A glutamate on a helix of the target, a bacterial DUF2442 domain-containing protein, is the most distinctive residue of this site. The binder, an antibody Fv, starts with heavy-chain loops gathered around both its side chain and its backbone.

Target sequence: MIPKVEQVYPCDDYKIYLYFNDGKVKLYDASHLIEKGVFQKLKDKDFYKERCTVLNNTLAWDLSGNYDPTDCLDLDPLELYKNSIEVADPLEKARLM

Starting Fv: VH: QVQLVQSGGGLVQPGGSLRVSCAASGFILGNSLMDWVRQAPGKGFEWVGRSRSRTYDYTTEYAASVRGRFTISRHTSEDLLYLELNTVKTEDTAVYFCARPSRSFSPPGGLSLYTSIWGQGTMVTVSS VL: DIQMTQSPSSVSASVGDRVIITCRASQGISNYLAWYQQKPGRAPRLLIYDASNLQSGVPSRFSGRGSGTEFTLTINSLQPEDFATYYCQQNYVLPFTFGGGTKVEIK

Co-folded model of the target and the binder:
Amino acid sequence: MIPKVEQVYPCDDYKIYLYFNDGKVKLYDASHLIEKGVFQKLKDKDFYKERCTVLNNTLAWDLSGNYDPTDCLDLDPLELYKNSIEVADPLEKARLM
Amino acid sequence: QVQLVQSGGGLVQPGGSLRVSCAASGFILGNSLMDWVRQAPGKGFEWVGRSRSRTYDYTTEYAASVRGRFTISRHTSEDLLYLELNTVKTEDTAVYFCARPSRSFSPPGGLSLYTSIWGQGTMVTVSS
Amino acid sequence: DIQMTQSPSSVSASVGDRVIITCRASQGISNYLAWYQQKPGRAPRLLIYDASNLQSGVPSRFSGRGSGTEFTLTINSLQPEDFATYYCQQNYVLPFTFGGGTKVEIK
């Protein structure tokens, strides 16, 4: 099966939950990206949180303002799958709110 | 393509047991949170229980009305979810649905589960 | 447990009418509320999640609003296929609980 990212949830600490098409949940640490080239835009916490989405079947940040998949910062879903750590889905905790 | 197909059920006497099955296709059941929900004839819905995914060791939770009598389990190699009804009562008469919750991520940081995918339902009748 | 109170219990309406269904929670549930449509002999169909978000494939004549304890489902311009029973459900805490349902009858 070819990994595809279906949903993302960016946390305040540059940790991002990735929900893959095989049902696995993985945690990606994007903190190393903020020092690298075009990804330095992620230092803007509003951009990091508000433009974070799925484009091209992977973790991306929209540059276009209208979620154009040809105008985004995106990451290789195979590398995300290989290099992210499988974690439990926080939504499966049966904690009363 | 995501689909839940149920089987089992039928007529059972009070105090008896039976099993309802739920077959998953289009997704890997072991990686998914699953719920059971029931609807008594002519009535509304009651959440019955939950089975968590593999990363939570398939731990379960039950409504108070069924706790200690019902068991949710999985057949890991066959993508099957089971509900075992034991020591059944007439008030357990219902259509039983398996369901898969979907996730919602609403900024700023809202996380919720909602039930988008339902099996077709399986009738269980508890009667002498 | 959170009690969900739904009103009215039934409504008769004509094609083209606007129908409003109300759901009240016994305590605050933020926006953690879903609306379902159910036709006889069928599984429920999700219409609205997070109080106001329309599920994919659901006609735009359906809308939801509310937060906290009071929520509404609105059907603008009722269609013949909208004959069904409608349920609200809170998904704020376990056990998830449902309203008693509203039967919509079309004349």
């Amino acid at each position: 099966m070819i990994p595809k990212v279906e949903q993302v949830y960016p946390c305040d600490d540059y940790k991002i939950y990735l929900y893959f098409n095989d049902g696995k949940v993985k945690l990606y640490d994007a903190s190393h990206l903020i020092e690298k080239g075009v990804f330095q835009k992620l230092k803007d916490k509003d951009f990091y949180k508000e433009r974070c989405t799925v484009l091209n079947n992977t973790l991306a940040w929209d540059l276009s303002g209208n979620y154009d998949p040809t105008d985004c910062l995106d990451l290789d879903p195979l590398e995300l799958y290989k290099n992210s750590i499988e974690v439990a889905d926080p939504l499966e905790k049966a904690r009363l709110m | 393509q995501v689909q839940l197909v149920q089987s089992g059920g039928g007529l059972v006497q009070p105090g008896g047991s039976l099993r309802v099955s739920c077959a998953a296709s289009g997704f890997i059941l072991g990686n998914s949170l699953m719920d059971w929900v029931r609807q008594a004839p002519g009535k509304g819905f009651e959440w019955v229980g939950r089975s968590r995914s593999r990363t939570y060791d398939y731990t379960t939770e039950y409504a108070a009305s069924v706790r200690g009598r019902f068991t949710i389990s999985r057949h890991t190699s066959e993508d099957l979810l089971y509900l075992e009804l034991n020591t059944v009562k007439t008030e357990d008469t219902a259509v039983y649905f398996c369901a898969r919750p979907s996730r919602s991520f609403s900024p700023p940081g809202g996380l919720s589960l909602y039930t988008s995918i339902w099996g077709q339902g399986t009738m269980v009748t508890v009667s002498s | 447990d959170i009690q969900m109170t739904q009103s009215p219990s039934s409504v008769s309406a004509s094609v083209g009418d606007r129908v409003i269904i109300t759901c009240r929670a016994s305590q605050g549930i933020s926006n953690y509320l879903a609306w379902y449509q159910q036709k006889p002999g069928r599984a429920p169909r999700l219409l609205i999640y997070d109080a106001s978000n329309l599920q994919s494939g659901v006609p735009s004549r359906f809308s939801g609003r509310g937060s906290g304890t009071e929520f509404t489902l609105t059907i603008n311009s009722l269609q013949p296929e909208d004959f069904a029973t409608y349920y609200c459900q809170q998904n704020y805490v376990l056990p998830f609980t449902f309203g008693g349902g509203t039967k919509v009858e079309i004349k």

HC and LC mark the binder's heavy and light chains, each numbered sequentially rather than by an antibody scheme. Nothing here is measured in a lab: the structures are predicted, and each effect is judged from a model's rating of the interface. Each mutant is made from the running best, initially the starting Fv, and compared with it.

## HC L33A

What happens when HC Leu33 in CDR-H1 shrinks to alanine?

Result: Predicted binding is far weaker. Leucine rests against that helical glutamate, target Glu92, whereas the mutant has no reliable pose. A methyl group is probably too short to supply the same support.

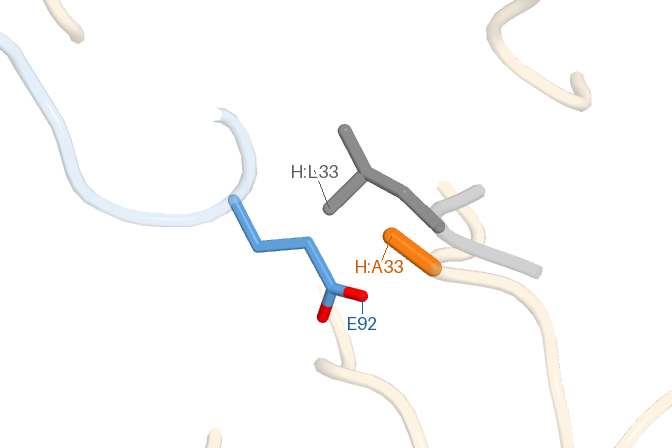
HC L33A beside target Glu92, with the old side chain gray, the new one orange and the target blue. These views use one predicted model apiece and draw its polar contacts as dashes; the discussion ignores those that don't recur across predictions.

## HC L111K

How does lysine fare in place of HC Leu111 in CDR-H3?

Result: The mutant is more likely to bind, by the model, and becomes the running best. Lysine lies against target Tyr9 and Leu91 as leucine did, plausibly using its hydrocarbon stem, so these contacts alone do not explain the gain.

Elsewhere, HC Tyr56 adds packing on target Asp89. LC Tyr32 and Tyr92 leave target Met97, LC Tyr92 gains a backbone hydrogen bond to target Arg95, and LC Leu94 meets target Ala94.

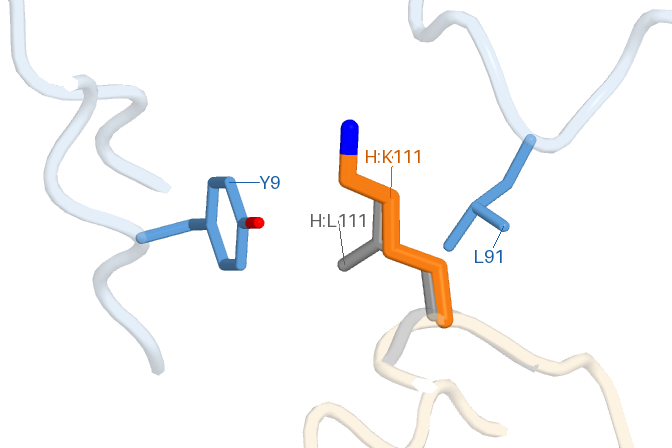
HC L111K with target Tyr9 and Leu91.

## HC I28T

Does it matter if HC Ile28 in CDR-H1 becomes threonine?

Result: Predicted binding is essentially unchanged, and isoleucine stays. It packs against target Asp22, which the smaller threonine only grazes, so this contact appears to contribute little.

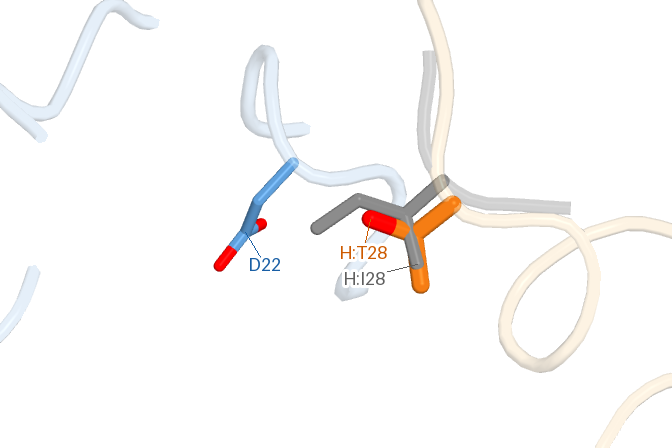
HC I28T near target Asp22.

## HC R52V

What follows from replacing HC Arg52 in CDR-H2 with valine?

Result: The mutant scores below the running best. Valine still touches target Glu92 but cannot make arginine's hydrogen bond to that residue's backbone, a likely cause of the drop. LC Leu94 also loses contact with target Ala94.

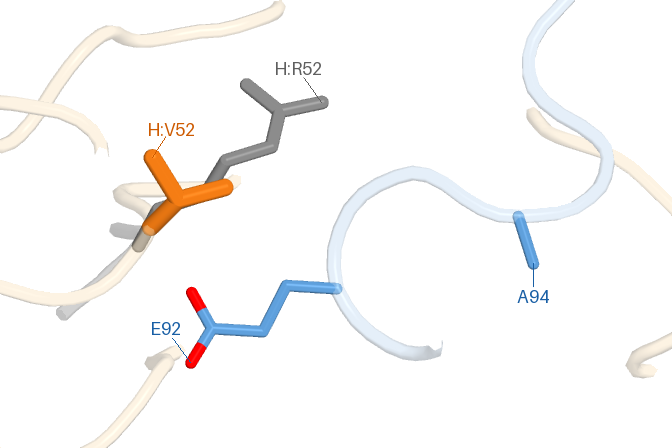
HC R52V with target Glu92 and Ala94.

## HC N31L

What does leucine do in place of HC Asn31 in CDR-H1?

Result: By the model, binding becomes much less likely. Asparagine hydrogen-bonds to the backbone of target Asp22 and sits against target Gly23. Leucine is similar in size but has no polar group for that bond, which may be why no dependable pose emerges.

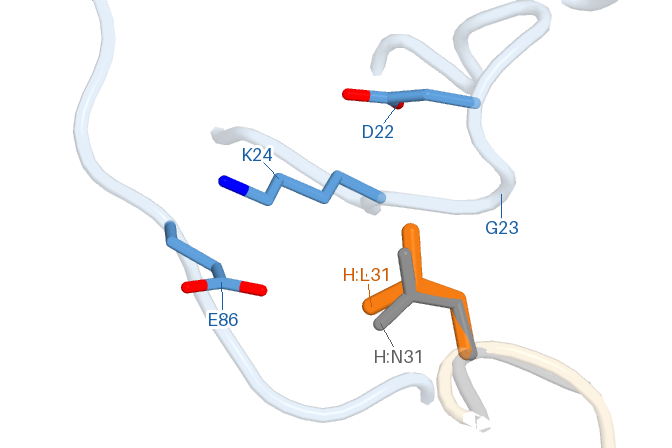
HC N31L laid onto the earlier pose, with target Asp22, Gly23, Lys24 and Glu86.

## HC L33F

How does the design respond to phenylalanine at HC position 33?

Result: It scores far below the running best. The Fv adopts a different pose, in which the ring merely brushes target Glu50 and Gly65. The space leucine fills beside target Glu92 may not accommodate a rigid aromatic group.

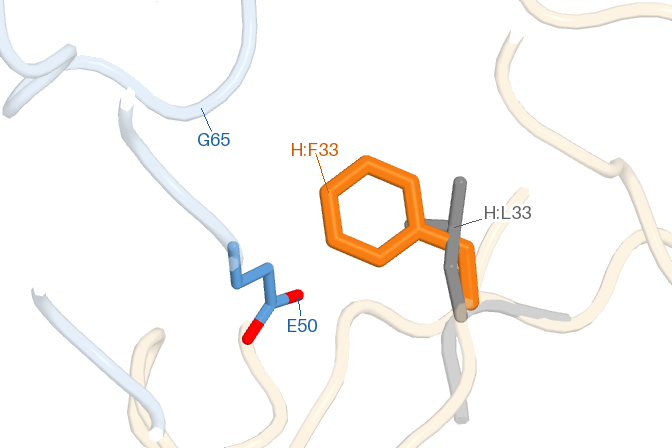
HC L33F with target Glu50 and Gly65, the old binder laid onto the new pose.

## HC Y56H

What if HC Tyr56 in CDR-H2 becomes histidine?

Result: Predicted binding weakens sharply. Tyrosine lies across target Ala88, Asp89, Glu92 and Lys93 and hydrogen-bonds to the Asp89 backbone. With histidine the model cannot settle on a pose, perhaps because the smaller ring cannot provide both that coverage and that reach.

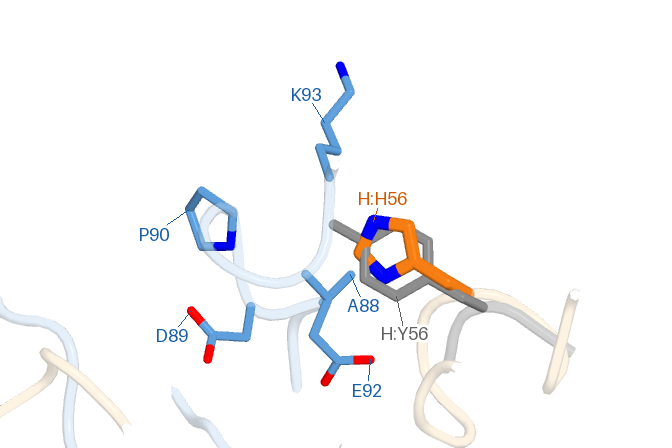
HC Y56H laid onto the earlier pose, with target Ala88, Asp89, Pro90, Glu92 and Lys93.

## HC R54W

What is the effect of tryptophan in place of HC Arg54 in CDR-H2?

Result: The mutant is far less likely to bind, by the model. Arginine forms a salt bridge with target Glu86, although it also sits near the like charge of target Lys24. Neutral tryptophan hardly reaches Glu86, and packing is lost between HC Thr55 and target Glu86 and between HC Ile28 and target Asp22. The salt bridge seems to outweigh any repulsion, though tryptophan's bulk may also hurt.

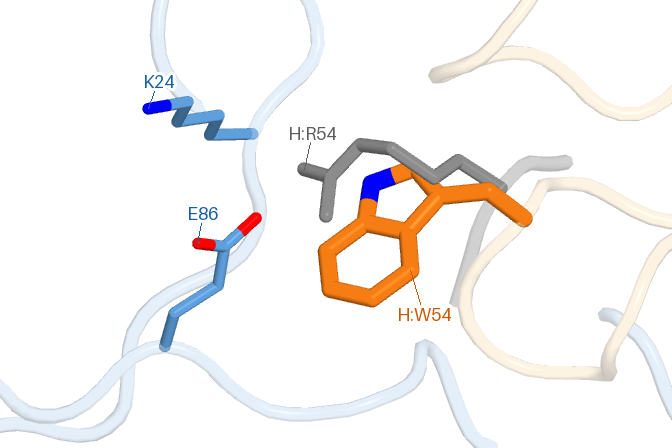
HC R54W with target Lys24 and Glu86.

## LC Y32E

How does glutamate fare in place of LC Tyr32 in CDR-L1?

Result: Predicted binding is stronger, and Y32E joins HC L111K in the running best. Tyrosine had been resting on target Arg95, and glutamate forms a salt bridge with it, a charge match that plausibly explains the gain. HC Phe105 also picks up target Val8, and the backbone of HC Gly109 hydrogen-bonds to target Tyr9.

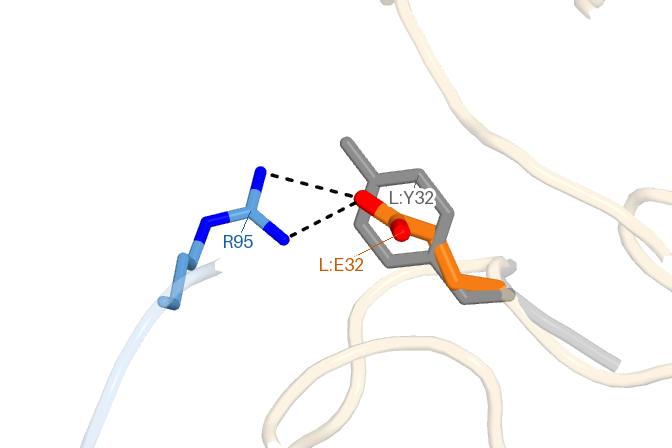
LC Y32E with target Arg95.

## HC L33E

What happens with glutamate at HC position 33?

Result: The mutant falls far below the running best and has no trustworthy pose. It would put a negative charge where leucine contacts target Glu92, inviting repulsion. Taken with alanine and phenylalanine, this suggests a need for a medium-sized nonpolar side chain.

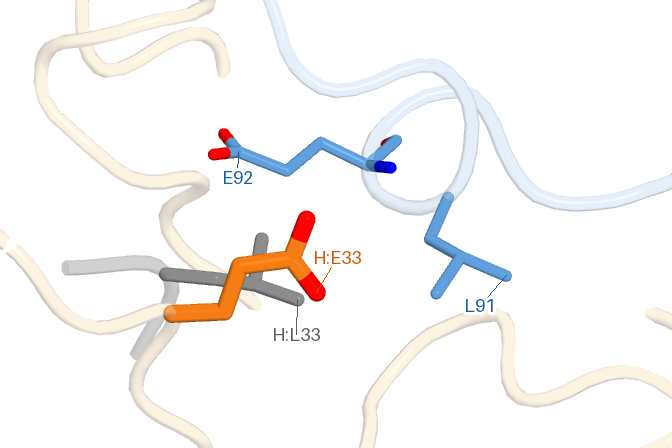
HC L33E laid onto the earlier pose, with target Leu91 and Glu92.

## HC F105Y

What does adding a hydroxyl to HC Phe105 in CDR-H3 do?

Result: Predicted binding is much weaker. Phenylalanine nestles among target Gln7, Val8, Tyr9, Tyr19 and Leu91. Tyrosine gains a hydrogen bond to Tyr19 but keeps packing only on Tyr19 and Leu91. The backbone bonds from HC Arg103 to target Gln7 and from HC Gly109 to target Tyr9 vanish, while LC Val93 meets target Leu96. The hydroxyl apparently unseats the ring from the target's strand.

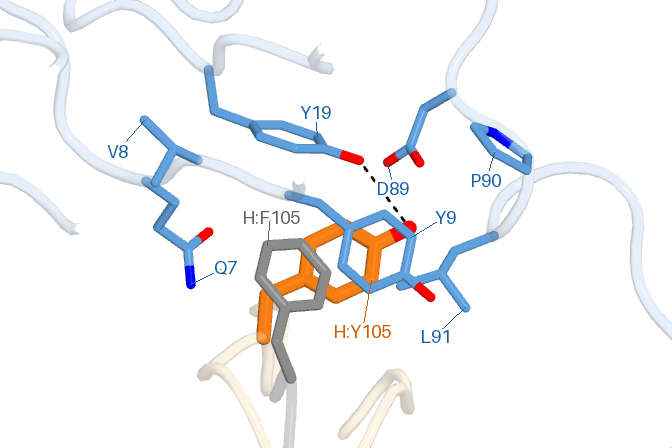
HC F105Y with target Gln7, Val8, Tyr9, Tyr19, Asp89, Pro90 and Leu91.

## HC S53F

What comes of changing HC Ser53 in CDR-H2 to phenylalanine?

Result: The model rates binding as far less likely and finds no convincing pose. Serine hydrogen-bonds to target Glu92 through both its backbone and its hydroxyl. Phenylalanine removes the hydroxyl and probably crowds the glutamate.

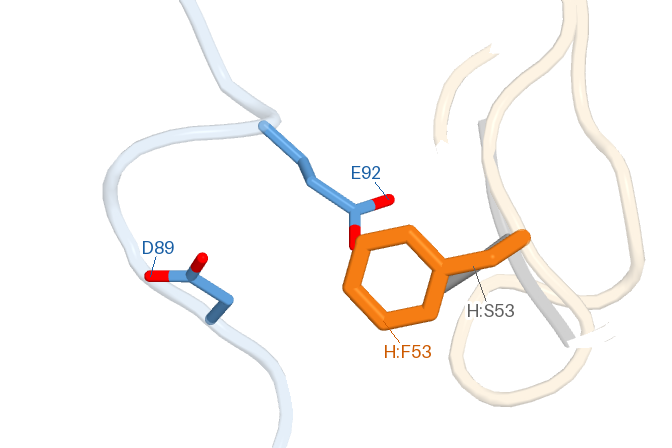
HC S53F laid onto the earlier pose, with target Asp89 and Glu92.

## HC N31Q

How does glutamine compare with HC Asn31?

Result: It scores far below the running best, without a reliable pose. The amide is retained, but an extra methylene may misplace it relative to target Asp22 and Gly23. Alongside leucine, this suggests that both polarity and length matter.

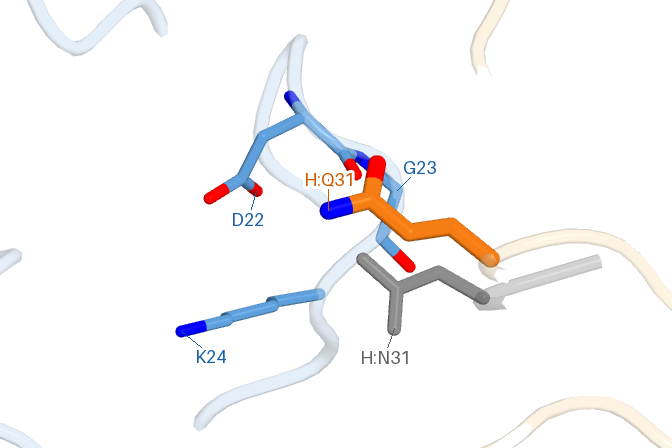
HC N31Q laid onto the earlier pose, with target Asp22, Gly23 and Lys24.

## HC K111L

What if HC Lys111 returns to leucine, now with LC Glu32 present?

Result: Predicted binding drops steeply, so lysine stays. Both residues contact target Tyr9 and Leu91. HC Gly109 loses its bond to target Tyr9, while LC Leu94 gains a backbone bond to target Met97. Lysine is favored in both backgrounds, though its direct contacts do not show why.

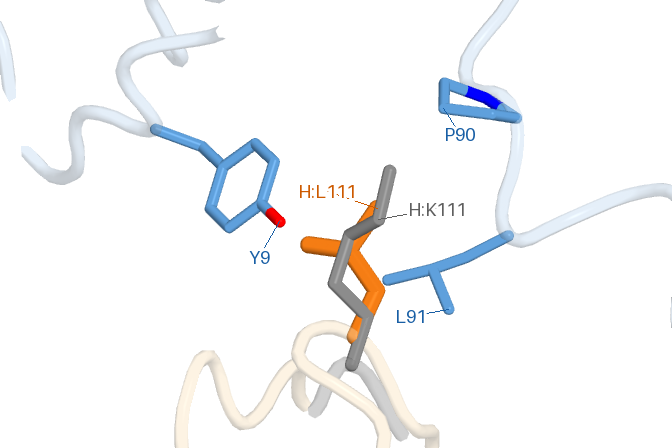
HC K111L with target Tyr9, Pro90 and Leu91.

## LC Y92F

What does removing the hydroxyl from LC Tyr92 in CDR-L3 do?

Result: The mutant scores level with the running best, which keeps tyrosine. Either ring packs against target Arg95, and the hydrogen bond to it comes from the binder's backbone, so the hydroxyl looks dispensable. The bond from HC Gly109 to target Tyr9 disappears here too, so its loss alone is unlikely to explain the drops in other mutants.

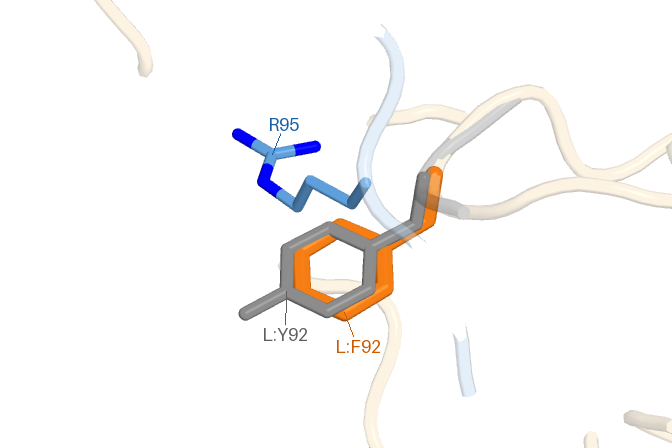
LC Y92F with target Arg95.

## HC S112V

What is the effect of valine at HC Ser112 in CDR-H3?

Result: Binding is much less likely, by the model. Both residues only skim target Leu91. HC Gly109 loses its bond to target Tyr9, and LC Val93 gains contact with target Leu96. These changes do not account for so large a drop, though branched valine may distort the loop.

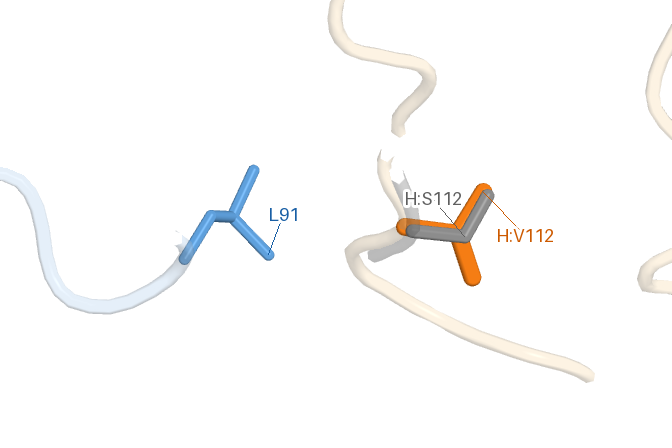
HC S112V near target Leu91.

## HC K111R

How does arginine compare with HC Lys111?

Result: Predicted binding is about the same, and lysine is retained. Arginine keeps the contacts with target Tyr9 and Leu91. Since both do better than leucine, a long, positively charged side chain seems to suit this position, although no salt bridge to the target appears.

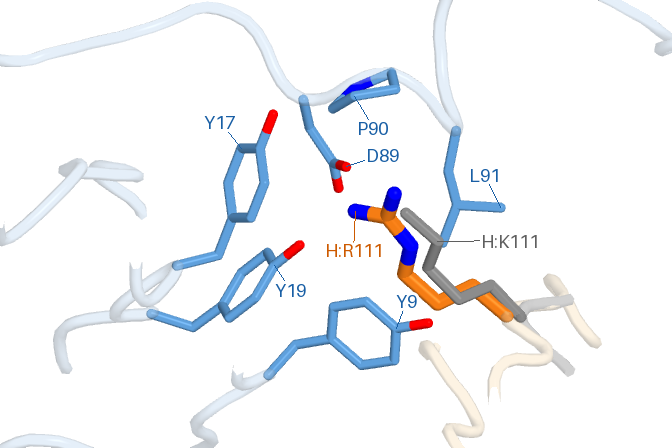
HC K111R with target Tyr9, Tyr17, Tyr19, Asp89, Pro90 and Leu91.

## What the target asks of a binder

The best design overall combines HC L111K/LC Y32E. It scores far above the starting Fv, and its predicted interface is moderately confident.

Final Fv: VH: QVQLVQSGGGLVQPGGSLRVSCAASGFILGNSLMDWVRQAPGKGFEWVGRSRSRTYDYTTEYAASVRGRFTISRHTSEDLLYLELNTVKTEDTAVYFCARPSRSFSPPGGKSLYTSIWGQGTMVTVSS VL: DIQMTQSPSSVSASVGDRVIITCRASQGISNELAWYQQKPGRAPRLLIYDASNLQSGVPSRFSGRGSGTEFTLTINSLQPEDFATYYCQQNYVLPFTFGGGTKVEIK

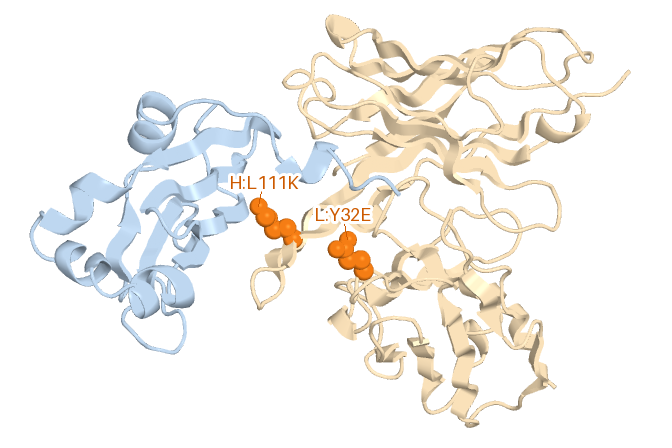
The final complex, with the target pale blue, the binder pale orange and the side chains that differ from the start as orange spheres.

Around target Glu92, the predictions favor medium-sized, nonpolar HC Leu33, hydrogen bonds from HC Arg52 and small HC Ser53, and the broad ring of HC Tyr56. They favor the short amide of HC Asn31 at the target Asp22 backbone, and opposite charges in two places: HC Arg54 against target Glu86 and LC Glu32 against target Arg95. The patch around target Tyr9 and Leu91 is best served by phenylalanine at HC 105 and lysine or arginine at HC 111.

HC 28 tolerates threonine and LC 92 tolerates phenylalanine. The predictions argue against resizing or charging HC 33, stripping the polar groups around target Glu92, lengthening HC Asn31, adding a hydroxyl to HC Phe105, or replacing HC Ser112 with valine.